The target is the anti-sigma-28 factor FlgM C-terminal domain-containing protein from Micrococcales.

Target sequence: MATDEQQRPENDDDEAVDQVIDEVRDDIRHGHVEDDVSHVLDERLEEAGMHLRPEVVEDLAEQIENDVSI

Starting nanobody binder, numbered sequentially like the target: QVQLVESGGALVQPGGSLRLSCAASGFLSNILMVRWYRQAPGKEREWVAGIFIRKGRTSYEDSVEGRFTISRDDARNTVYLQMNSLKPEDTAVYYCAALQRDSDGDYPYYWGQGTQVTVSS

Every structure and every effect on binding described here is computed, not measured.

What happens with Arg101Glu/Tyr107His, both in the binder's CDR3 loop? The pair comes out far behind the starting design in the prediction, with no reliable pose. Originally, Arg101 forms a salt bridge with target Asp14, while Tyr107 hydrogen-bonds to that aspartate and rests against target Val17 and Leu52. Glutamate probably meets repulsion in this acidic patch, though histidine may share the blame. The starting design remains the baseline.

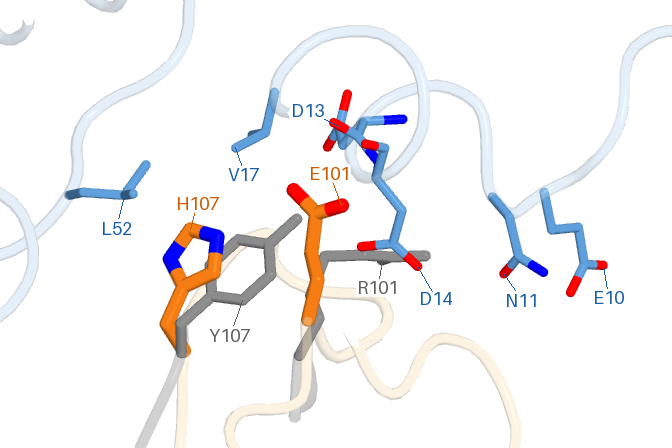
Arg101Glu/Tyr107His laid onto the earlier pose, with old side chains gray, new ones orange, and target residues including Asp14, Val17 and Leu52 blue. Throughout, dashed lines are the polar contacts of just the one model drawn; only those that persist from model to model count as bonds in the text.

How does Met33Leu in CDR1 fare? It is predicted to boost binding and becomes the baseline. Methionine lies against target Leu60, whereas leucine meets target Gln63, and the binder's neighboring Leu32 takes up the Leu60 contact. The shorter, branched side chain may let the loop settle better against this helix, although a few contacts elsewhere are lost.

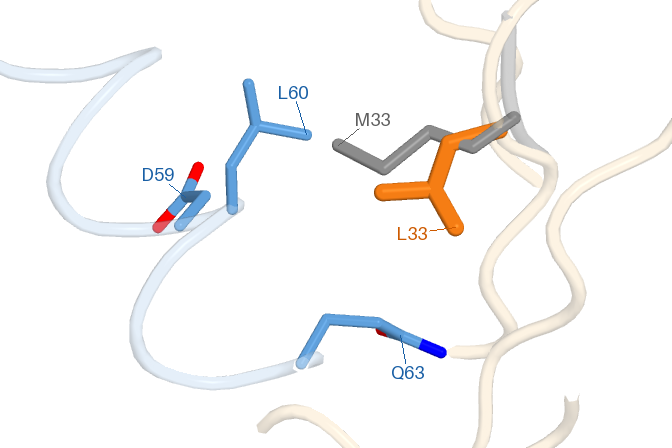
Met33Leu beside target Asp59, Leu60 and Gln63.

What about the two added positive charges of Asn30Arg/Tyr109Lys? By the model, this variant is far less likely to bind, and it is dropped. In the baseline, Asn30 in CDR1 hydrogen-bonds to target Asn11 and Asp14, and Tyr109 in CDR3 to target Asp59. The variant cannot be placed with confidence, which suggests that positive charge alone is not enough, even against an acidic target.

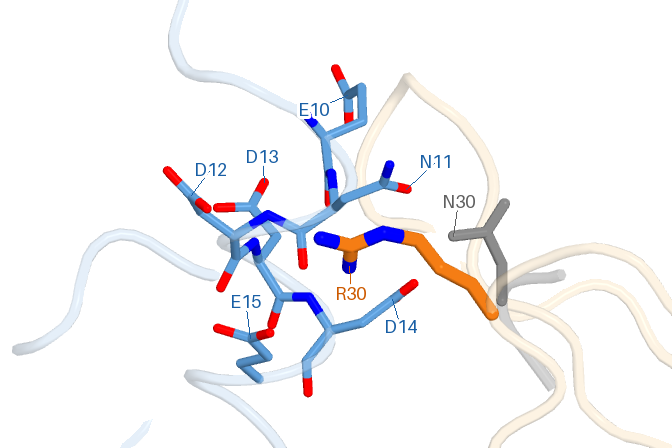
Asn30Arg laid onto the earlier pose, near target Glu10, Asn11 and Asp14.

What does Gly50Thr do in CDR2? It is predicted to diminish binding sharply, so glycine stays. The backbone of Gly50 hydrogen-bonds to target Gln63, and with threonine no dependable complex emerges. Where the main chain comes this close to the target, there is probably little room for a branched side chain.

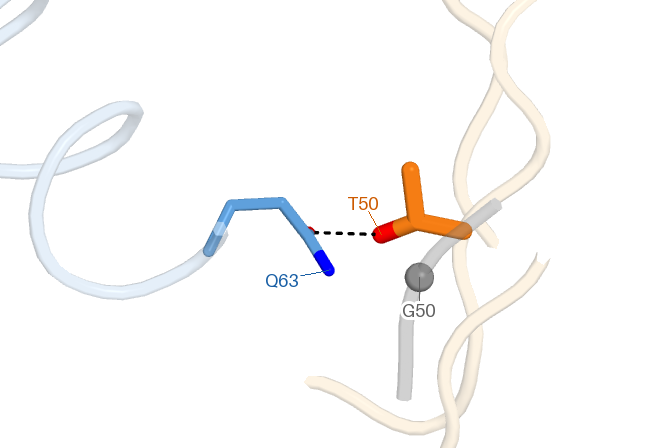
Gly50Thr next to target Gln63.

How does the binder respond to Arg54Gly, also in CDR2? It falls far behind in the prediction, and the baseline holds. Arg54 forms a salt bridge with target Asp18 and a hydrogen bond to the backbone of target Asp14. Glycine removes the charged side chain and may loosen the loop, either of which could explain why no convincing pose is found.

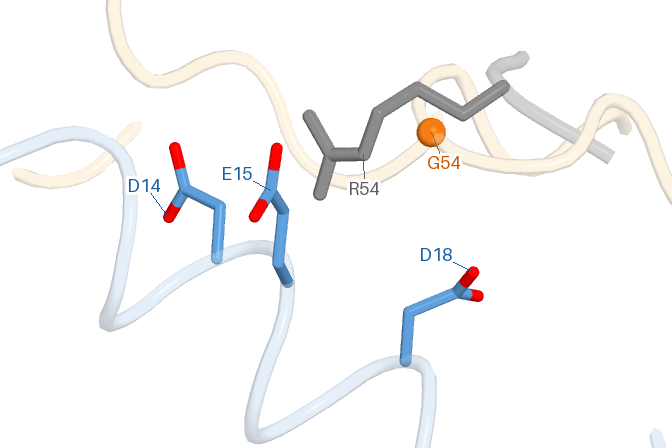
Arg54Gly with target Asp14, Glu15 and Asp18.

What comes of Ser59Leu, farther along CDR2? The model makes it much less likely to bind, and serine is retained. Ser59 sits against target Gln63 and Asn66 and hydrogen-bonds to the target backbone at Gln63 and Asp67. Leucine, which yields no trustworthy pose, is bulkier and has no hydroxyl, so it plausibly fits this close polar site poorly.

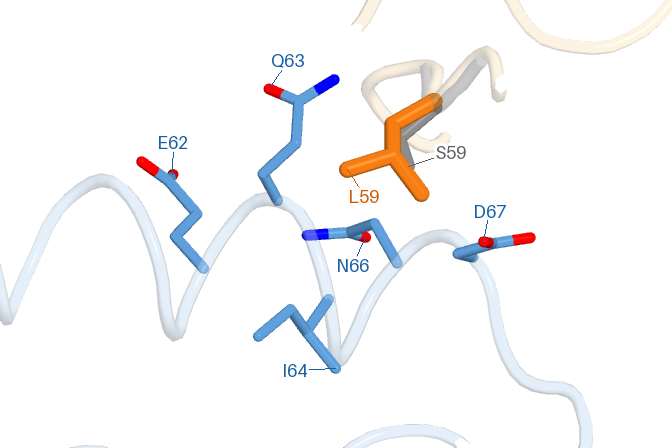
Ser59Leu laid onto the earlier pose, beside target Gln63, Asn66 and Asp67.

Where does Asn30Ser/Lys55Asp leave the design? It comes out ahead in the prediction, and both replacements enter the baseline. Ser30 keeps a hydrogen bond to target Asp14 but not the one to Asn11. In CDR2, Lys55 pairs with target Asp22, whereas Asp55 pairs with target Arg25, at the price of a like charge near Asp22. Binder Phe52 also gains contact with target Ile64. The new salt bridge may help, but this trial cannot divide the credit.

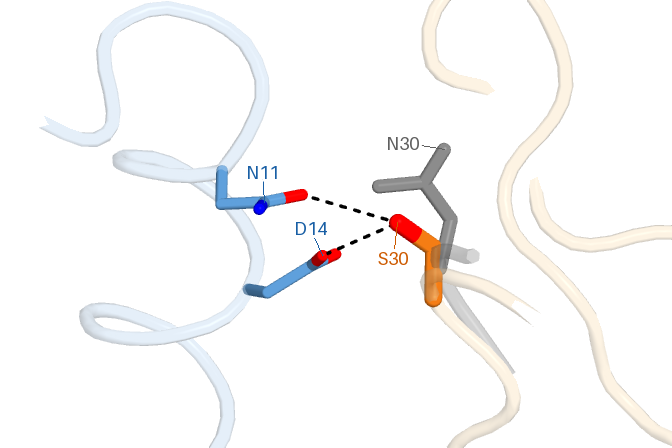
Asn30Ser near target Asn11 and Asp14.

What is the effect of Asp55Phe/Tyr107Lys? Predicted binding diminishes greatly, and neither replacement is kept. Phenylalanine cannot form the salt bridge to target Arg25, and lysine lacks the ring that Tyr107 lays against target Val17 and Leu52. With no reliable pose to inspect, either loss could be responsible.

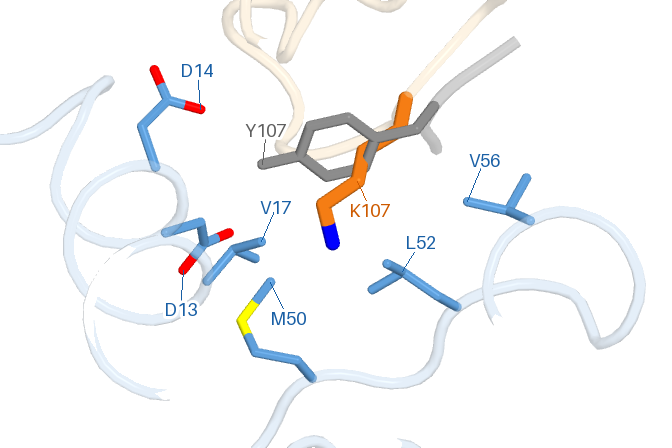
Tyr107Lys laid onto the earlier pose, among target Asp14, Val17 and Leu52.

How does Ser59Met/Arg101Lys compare? It lands far behind the baseline in the prediction and is set aside, with no clear binding arrangement. Methionine lacks the hydroxyl of Ser59, which now bonds to the target backbone at Gln63, Asn66 and Asp67. Lysine preserves the charge that Arg101 offers target Asp14, but not its broad hydrogen-bonding tip. The earlier leucine result suggests that losing serine could be enough.

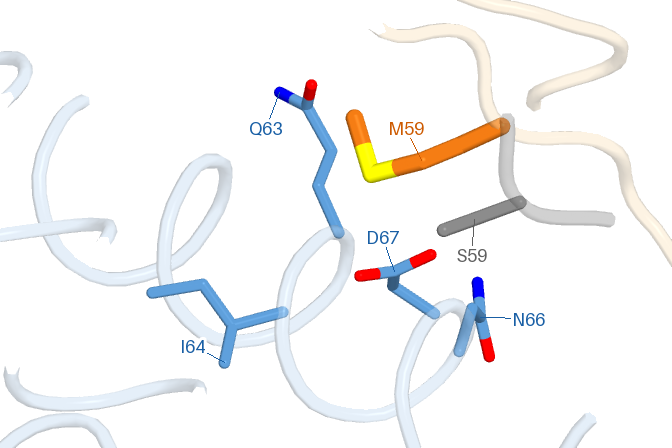
Ser59Met with target Gln63, Ile64, Asn66 and Asp67.

What follows from Asp55Gln/Arg57Tyr, both in CDR2? This pair is predicted to boost binding and forms the new baseline. Gln55 gives up the salt bridge to target Arg25 but hydrogen-bonds to target Asp22. Arg57 pairs with target Asp67 yet sits near the target's positive Arg25 and Arg29, whereas Tyr57 hydrogen-bonds to Asp22 and lies against both it and Arg25. Neutral polar groups may suit this mixed-charge patch by easing repulsion. The pose also shifts and some CDR1 contacts disappear, so the cause need not be purely local.

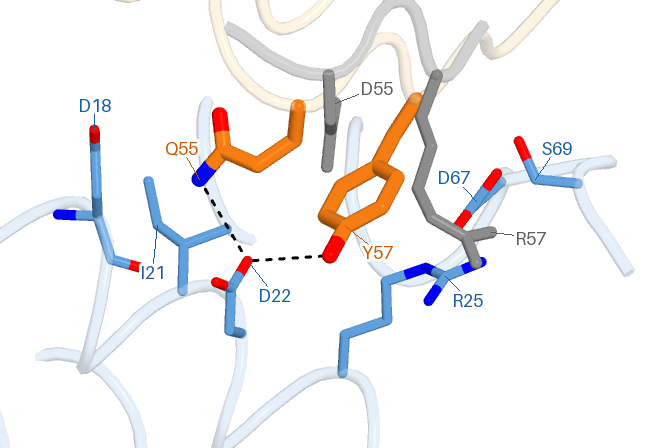
Asp55Gln/Arg57Tyr with target residues including Asp22, Arg25 and Asp67.

What if two arginines are exchanged, in Arg54Met/Arg101Tyr? The variant is less likely to bind, by the model, so both arginines stay. Met54 touches target Asp18 but loses the salt bridges to Asp14 and Asp18, while Tyr101 trades a salt bridge with target Asp13 for a hydrogen bond. Binder Ser30 and Leu32 regain contacts, apparently too little to offset the lost charge pairing.

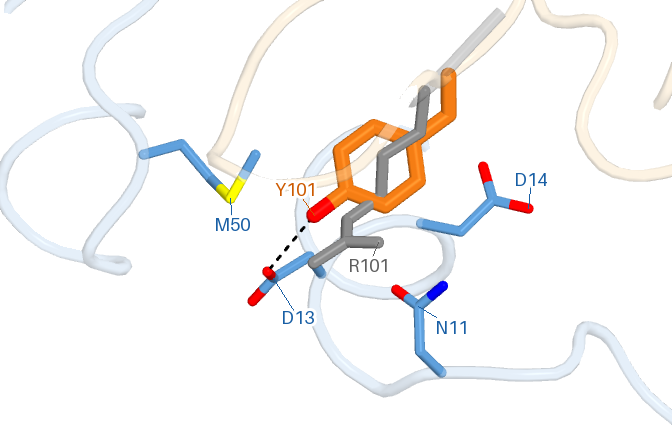
Arg101Tyr near target Asn11, Asp13, Asp14 and Met50.

How does Ser30Asp/Thr58Ser turn out? It comes out about level in the prediction, and the baseline is unchanged. Ser30 now only grazes target Glu10 and Asp14, so little is lost when aspartate makes no lasting contact. In CDR2, Thr58 shares a backbone hydrogen bond with target Val68, while Ser58 merely brushes target Asp67. The contacts do not explain why that loss seems to cost so little.

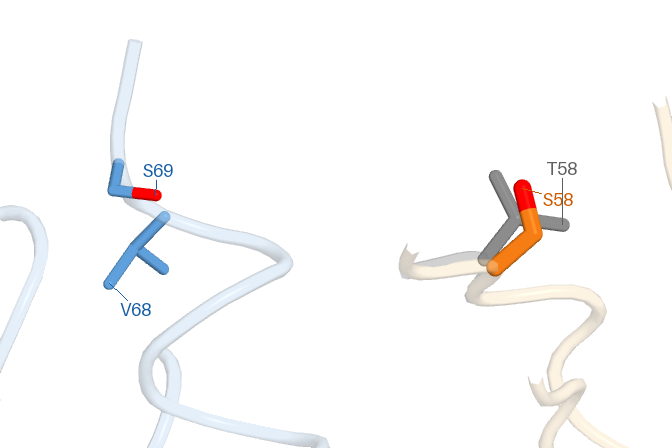
Thr58Ser beside target Val68 and Ser69.

What does Arg101Thr/Tyr109His do to CDR3's contribution? It is predicted to diminish binding greatly and is not carried forward. Thr101 hydrogen-bonds to target Asp14 in place of arginine's salt bridge to Asp13, and His109 scarcely reaches target Asp59, the tyrosine's hydrogen-bond partner. The pose shifts, and binder Phe52 loses contact with target Leu60. Both new side chains may be too short to hold the original arrangement.

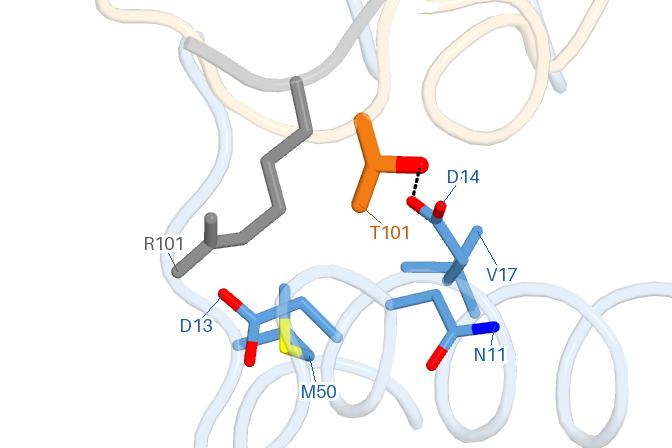
Arg101Thr with target residues including Asp13, Asp14 and Val17.

What happens with Gly56Thr in CDR2? Predicted binding is essentially unchanged, and the baseline keeps glycine. Neither residue makes persistent contact with the target, which probably explains why the same replacement is tolerated here but not at binder position 50.

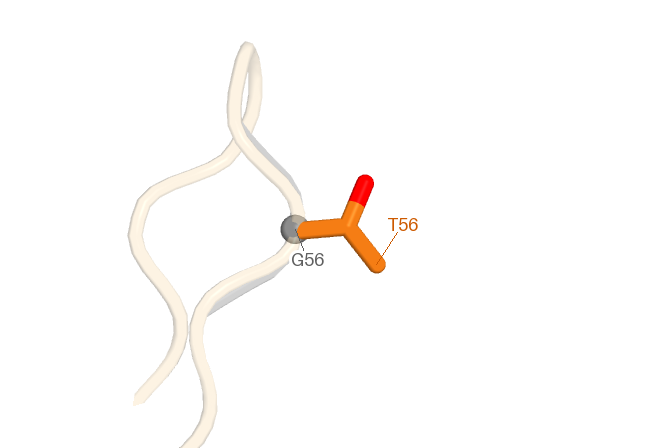
Gly56Thr, with no target residue close enough to be drawn.

How does Gly50His/Tyr109His fare? By the model it is far less likely to bind, and the baseline stands. Gly50 only skims target Gln63, while His50 presses against target Asp59. His109 loses tyrosine's hydrogen bond to that aspartate and makes only glancing contact with target Arg53. Crowding at binder position 50 and the missing bond are both plausible causes, consistent with earlier trials.

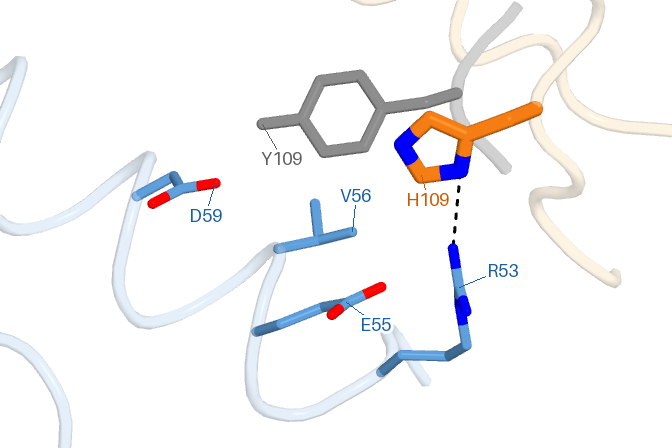
Tyr109His near target Arg53, Glu55, Val56 and Asp59.

What about Ser59Thr/Arg101Val? This pair comes out far behind in the prediction and is discarded, with no credible pose. Valine cannot reproduce arginine's salt bridge to target Asp13. Threonine keeps a hydroxyl, but its extra methyl may crowd the spot where serine meets target Gln63, Asn66 and Asp67. The trial does not separate these effects.

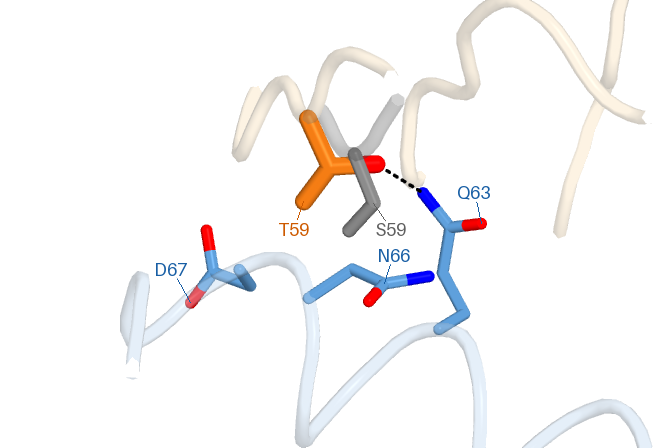
Ser59Thr beside target Gln63, Asn66 and Asp67.

The best design in the series carries Asn30Ser/Met33Leu/Lys55Gln/Arg57Tyr. It comes out far ahead of the start in the prediction, with a confidently modelled interface.

Its sequence: QVQLVESGGALVQPGGSLRLSCAASGFLSSILLVRWYRQAPGKEREWVAGIFIRQGYTSYEDSVEGRFTISRDDARNTVYLQMNSLKPEDTAVYYCAALQRDSDGDYPYYWGQGTQVTVSS

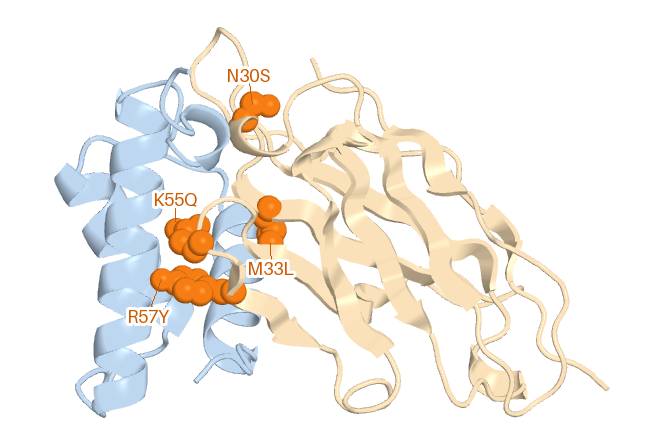
The whole final complex, with the target pale blue, the binder pale orange and side chains that differ from the start as orange spheres.

The predictions favor a binder that meets the target's acidic Asp13, Asp14 and Asp18 with arginines at positions 54 and 101, although only position 54 is tested alone. Beside target Asp22 and Arg25, they prefer the neutral polar pair Gln55 and Tyr57. Along the target helix bearing Asp59 and Gln63, they favor leucine at binder position 33, glycine at 50 and a small hydroxyl-bearing serine at 59.

Binder Tyr107 and Tyr109 hydrogen-bond to target aspartates and appear worth keeping, on the evidence of paired replacements. The binder's Leu32, Phe52 and Leu99 cover hydrophobic target residues, while its Arg35 and Trp47 engage the area around target Glu62 and Gln63, but none of these is varied. Binder positions 30, 56 and 58 seem to tolerate modest changes. For predicted binding, avoid adding bulk at 50 or 59, removing the arginines that face the acidic patch, or trading the two CDR3 tyrosines for lysine or histidine.